Antibody Fv designs against a Hymenobacter TUDOR domain-containing protein

The target is the hypervirulence associated protein TUDOR domain-containing protein from Hymenobacter.

Target sequence: MSKEPRSSTFSVGQRVEASHSNPKYNQRQGPITEKVGGGVYAVRFAERTRTVAKRTVTDPAETKNFKLGSLQLVAAAQAPDGEPGAAVQGTLFG

Starting Fv, with heavy and light chains each numbered sequentially: VH: QVQLLESGGKLVKPGGSLRLSCAASGFTFSKHRMIWIRQAPGKGLEWISYINQNNDFTIYADSLMGRFTISRDNAKNSLYLQMNSLRTEDTAVYYCARVPAVDEVRGSGNLYLDHWGQGTLVTVSS VL: DIVMTQSPLSLPVTPGEPASISCRSSQSLLDNDGNNLLEWYLQKPGQSPQLLIYLASNRFSGVPDRFSGSGSGTDFTLKISRVEAEDAGVYYCMQSFLFPLTFGGGTKVEIK

Computed backbone of the complex, before any changes:
Amino acid sequence: MSKEPRSSTFSVGQRVEASHSNPKYNQRQGPITEKVGGGVYAVRFAERTRTVAKRTVTDPAETKNFKLGSLQLVAAAQAPDGEPGAAVQGTLFG
Amino acid sequence: QVQLLESGGKLVKPGGSLRLSCAASGFTFSKHRMIWIRQAPGKGLEWISYINQNNDFTIYADSLMGRFTISRDNAKNSLYLQMNSLRTEDTAVYYCARVPAVDEVRGSGNLYLDHWGQGTLVTVSS
Amino acid sequence: DIVMTQSPLSLPVTPGEPASISCRSSQSLLDNDGNNLLEWYLQKPGQSPQLLIYLASNRFSGVPDRFSGSGSGTDFTLKISRVEAEDAGVYYCMQSFLFPLTFGGGTKVEIK
């Protein structure tokens, strides 16, 4: 039996981190820009650079689709000993 | 004015292959996600496959066991379904269907199917 | 997979009378934005399916207002306030909450 979704879904504007087998997409973060439906979301990645074998590799900005199980919410910021307000999530797209 | 027209359905033997086409007209094809759905004779509707606007994201029903491939050619306004290793249970009318284009002001798309083609019959029999 | 269960299987209706079709899902179709990801389609005899209702309750363009959808979570209803001869056919609900997309078994509406 495949792992069930945790009963939660994402909303447009939430920031997520992707899991993917291609290093170009793995551990990239960005906002959800579209609910595709069926548990699929579009995520917009800003351009990033990374070092591979002492070379700089540029991963260009792009939008890519992911299934729910390949995404995790990213905390809005490193929280102090208080919880970031719900406003981070609830005020982005009503 | 929106039209979707499937073609390529015919009688094939088990183990055979067949490629279905869906010709689109009357709208900007490249802006629309597309879906294949089939209906066995006298039976209900079964989702087969989904493709995004540009071939880089596809999903298939598990029941197909990797035998079918969805693709599209936006320059030709055409959607395709390549079917391999056909079995008698693949006998059905195959429909292509369109998902509405995403509104640029709103990022919430839903997978409702606002236009369907007429269907093309695939019969798999000895 | 989300199982969709429709009732009744067959629904004979006298013209001008109301009709009601039930659809239940094996899990909630309500998303974080408060949308119920459920659609209704009609397949008239000899035709391909056509969209009637999206997001449980929104009539698609050109659909007469005698059609209405309601419900939330796991229980959904399609109502026709006064059935006309052209409403004959098989009605299907579909969930778009999770792939694989799944349909109910259909409700055949017959005009007596």

Every structure and every shift in binding here comes from prediction, not measurement.

1. What follows from heavy V to P at position 102 and Y to K at position 112, both in CDR-H3? Prediction: The pair is favored by the calculation and gives the new template, the design that further changes build on. Proline rests against target E34 as valine did, perhaps stiffening the loop, while position 112 makes no lasting contact. Heavy R33 loses its hydrogen bond to the target V36 backbone and now forms a salt bridge with E34. Neither change can be credited alone.

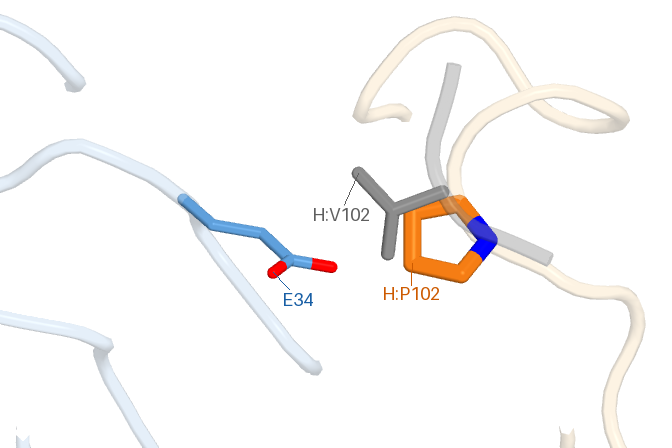
Heavy V to P at position 102, with the old side chain gray, the new one orange and target E34 blue. Throughout, dashed lines are the polar contacts of just the one model drawn; the text goes by what most predictions agree on, which may be fewer bonds.

2. How does the template respond to heavy F to W at position 57, with light L to E at position 30, D to I at position 33 and F to R at position 97? Prediction: Binding is predicted to weaken greatly, and no reliable pose emerges. In the template, heavy F57 lies against target V40 and N65, and light F97 against target T9. Light D33 hydrogen-bonds to target S11 and pairs with K35, which isoleucine's side chain cannot do.

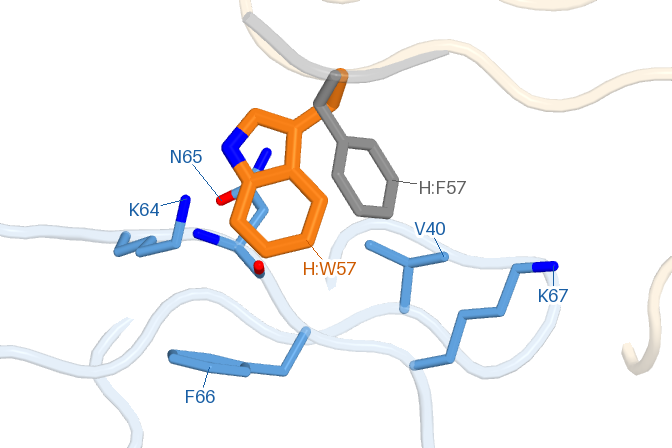
Heavy F to W at position 57, laid onto the template's pose, with target V40 and K64 through K67.

3. What about heavy F to M at position 57, with light L to Y at position 30, D to T at position 33 and F to W at position 99? Prediction: This is a far poorer predicted binder, with an uncertain placement. Threonine lacks the charge that attracts target K35, and tryptophan may crowd target G38 and V40, where light F99 fits.

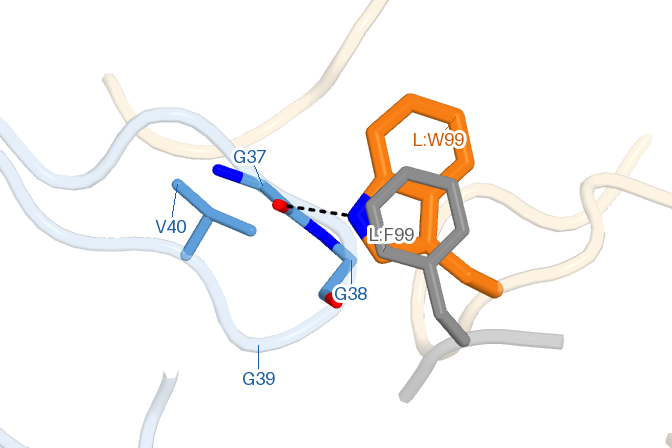
Light F to W at position 99, with target G37, G38, G39 and V40.

4. What does heavy F to V at position 57 do alone? Prediction: It is strongly disfavored by the calculation. This CDR-H2 residue keeps target N65 but loses V40, suggesting that valine is too short to span both. Heavy R33 also trades its salt bridge with target E34 for a hydrogen bond to the V36 backbone, and heavy L111 loses contact with target V36.

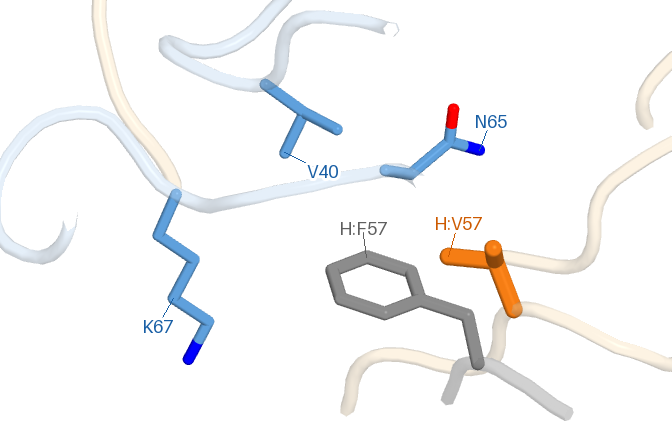
Heavy F to V at position 57, with target V40, N65 and K67.

5. How do heavy Y to E at position 50 and F to I at position 57 fare with light L to I at position 30 and F to L at position 99? Prediction: The set is predicted to be highly deleterious and yields no trustworthy pose. Both rings that cover target V40 are gone, and a charge replaces heavy Y50, which grazes nonpolar target V36. Any of these could contribute.

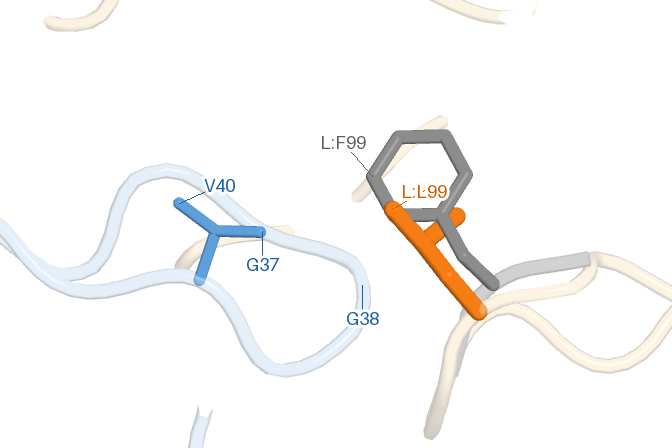
Light F to L at position 99, with target G37, G38 and V40.

6. What comes of heavy I to F at position 59 and P to S at position 102? Prediction: They are predicted to weaken binding. Phenylalanine keeps target K67 and adds V40, but serine only brushes target E34. Heavy R33 switches from target E34 to the V36 backbone, and heavy L111 leaves target V36, as in design 4. These losses may outweigh the added packing.

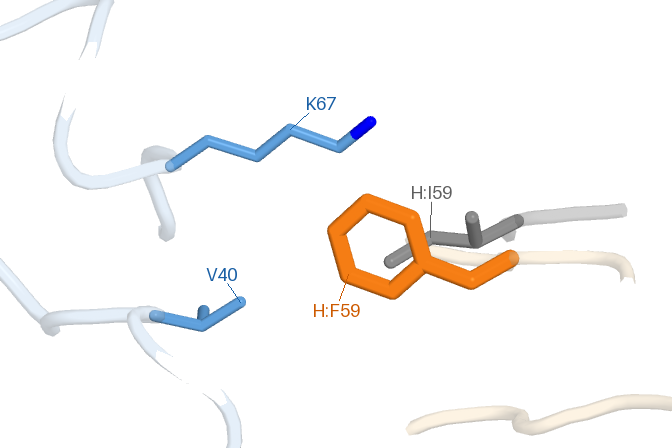
Heavy I to F at position 59, with target V40 and K67.

7. What happens with heavy G to H at position 109 and light L to Y at position 30? Prediction: The pair is predicted to be neutral and is not kept. Histidine leans on target K35 but loses glycine's backbone hydrogen bond to it. Tyrosine meets target R6 and bonds backbone to backbone with S7, while light N32 gains a hydrogen bond to target K35. Gains and losses may cancel.

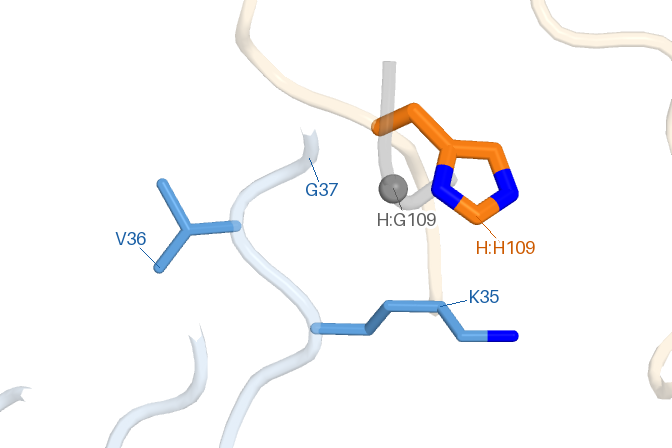
Heavy G to H at position 109, with target K35, V36 and G37.

8. What results from heavy R to Y at position 33 and N to Y at position 110, with light G to Y at position 34 and F to R at position 97? Prediction: The calculation strongly disfavors this design, which adopts a different pose. None of the new tyrosines holds a contact, and heavy R33's salt bridge to target E34 is gone. Light R97 leaves target T9 and G39 for a salt bridge with E17 and a backbone hydrogen bond with A75, apparently a poor exchange.

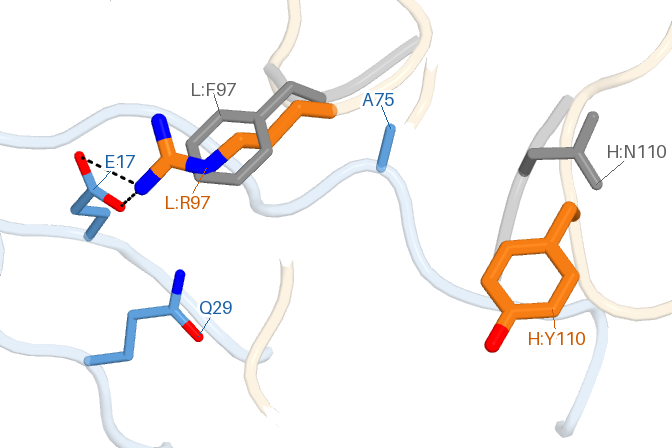
Light F to R at position 97 and heavy N to Y at position 110, with the template laid onto this design's pose beside target E17, Q29 and A75.

9. What of heavy Y to V at position 50, F to I at position 57 and N to L at position 110, plus light L to T at position 98? Prediction: The result is a much poorer predicted binder that cannot be placed reliably. Heavy Y50, heavy N110 and light L98 only skim the target, so losing heavy F57 is a plausible cause, though it is not isolated here.

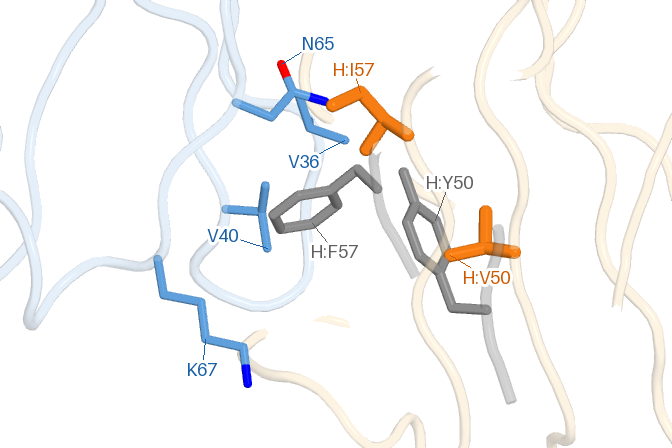
Heavy F to I at position 57 and Y to V at position 50, with target V36, V40, N65 and K67.

10. How do heavy Q to E at position 53, D to E at position 103 and N to S at position 110 fare with light L to I at position 98? Prediction: They are predicted to strengthen binding, and all enter the template. In CDR-L3, isoleucine settles against target G38, whereas leucine only grazed G38, G39 and L68. The new heavy residues make no lasting contact, and heavy L111 loses target V36. A closer fit against glycine may help, but the credit cannot be divided.

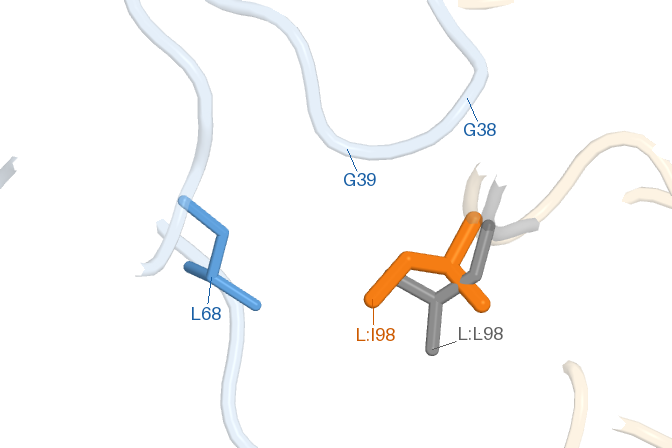
Light L to I at position 98, with target G38, G39 and L68.

11. What follows from heavy F to L at position 57 and L to H at position 111, with light L to D at position 30 and D to N at position 33? Prediction: The combination is predicted to be severely deleterious, leaving the pose unresolved. It removes the heavy F57 ring, puts a polar residue where heavy L111 covers target G37, and neutralizes a partner of target K35. Each is a possible cause.

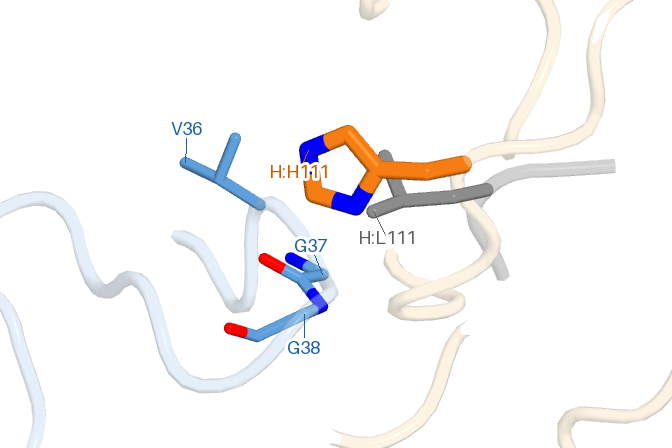
Heavy L to H at position 111, with target V36, G37 and G38.

12. What does light L to I at position 101 do? Prediction: Computed binding stays about level, and the template stands. This CDR-L3 residue goes from no lasting contact to a glancing one with target G38, probably too slight to matter.

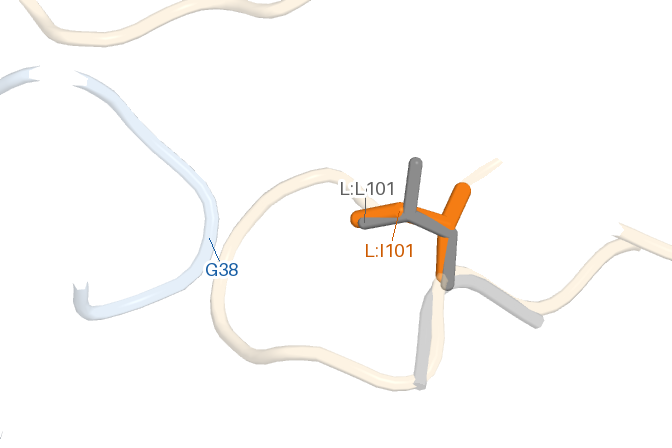
Light L to I at position 101, with target G38.

13. What about light S to D at position 96? Prediction: The change is predicted to be beneficial and joins the template. Both residues make the same backbone hydrogen bond from CDR-L3 to target G38, so the contacts do not explain the gain.

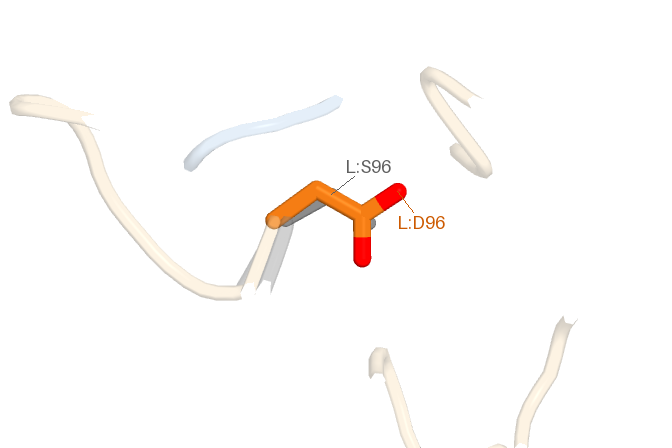
Light S to D at position 96, with no target residue near enough to draw.

14. How does light F to Y at position 99 fare? Prediction: It is predicted to be neutral and is not carried forward. Tyrosine keeps the backbone hydrogen bond to target G38 and the packing against G38 and V40, so its hydroxyl appears to add little.

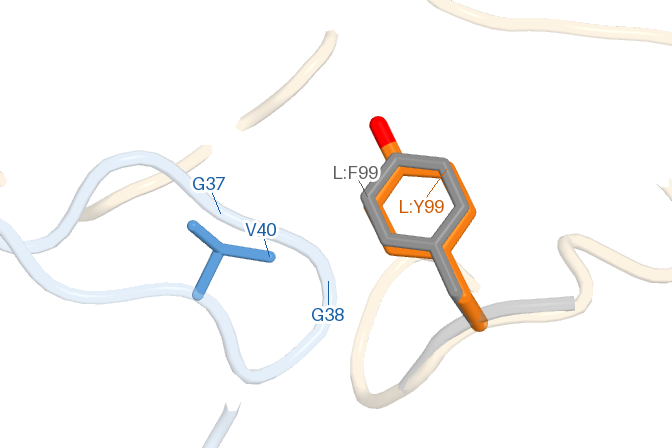
Light F to Y at position 99, with target G37, G38 and V40.

15. What comes of heavy R to E at position 33? Prediction: It is predicted to weaken binding sharply, with no dependable pose. The CDR-H1 arginine pairs with target E34 and lies against V36. Glutamate is shorter and oppositely charged, so it probably repels E34.

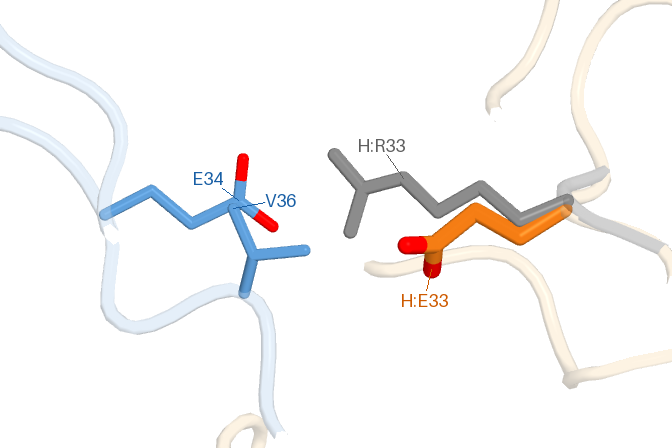
Heavy R to E at position 33, laid onto the template's pose, with target E34 and V36.

The best overall is design 13, which also carries the changes of designs 1 and 10 and is a far better predicted binder than the start: VH: QVQLLESGGKLVKPGGSLRLSCAASGFTFSKHRMIWIRQAPGKGLEWISYINENNDFTIYADSLMGRFTISRDNAKNSLYLQMNSLRTEDTAVYYCARVPAPEEVRGSGSLKLDHWGQGTLVTVSS VL: DIVMTQSPLSLPVTPGEPASISCRSSQSLLDNDGNNLLEWYLQKPGQSPQLLIYLASNRFSGVPDRFSGSGSGTDFTLKISRVEAEDAGVYYCMQDFIFPLTFGGGTKVEIK

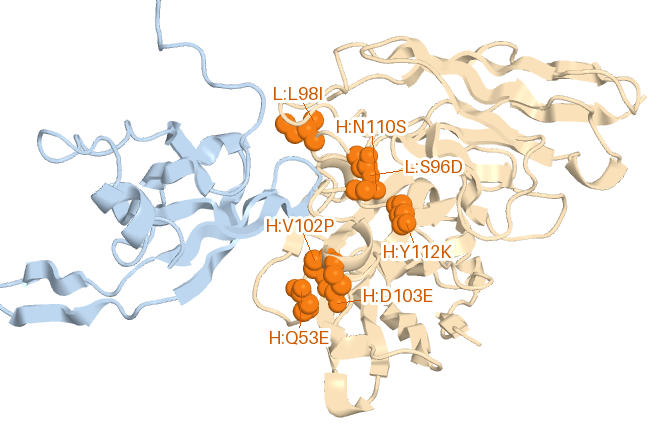
The final complex, with the target pale blue, the binder pale orange and side chains that differ from the start as orange spheres.

The predictions favor a binder that covers target E34 through V40 with complementary charges and close packing. Positive heavy R33 meets target E34, negative light D31 and D33 meet target K35, and polar light N32 hydrogen-bonds to target T9. Target V40 is suited by phenylalanine at heavy 57 and phenylalanine or tyrosine at light 99. Light D96, F97, I98 and F99 hold target G38 and G39 through backbone bonds and nonpolar packing, while nonpolar heavy I59, P102 and L111 cover target K67, E34 and G37, respectively.

The predictions most clearly disfavor reversing the charge at heavy 33 or shrinking heavy F57 to valine. Every other replacement of heavy F57, and every replacement of light D33 or F97, also accompanies much weaker predicted binding, though always alongside other changes.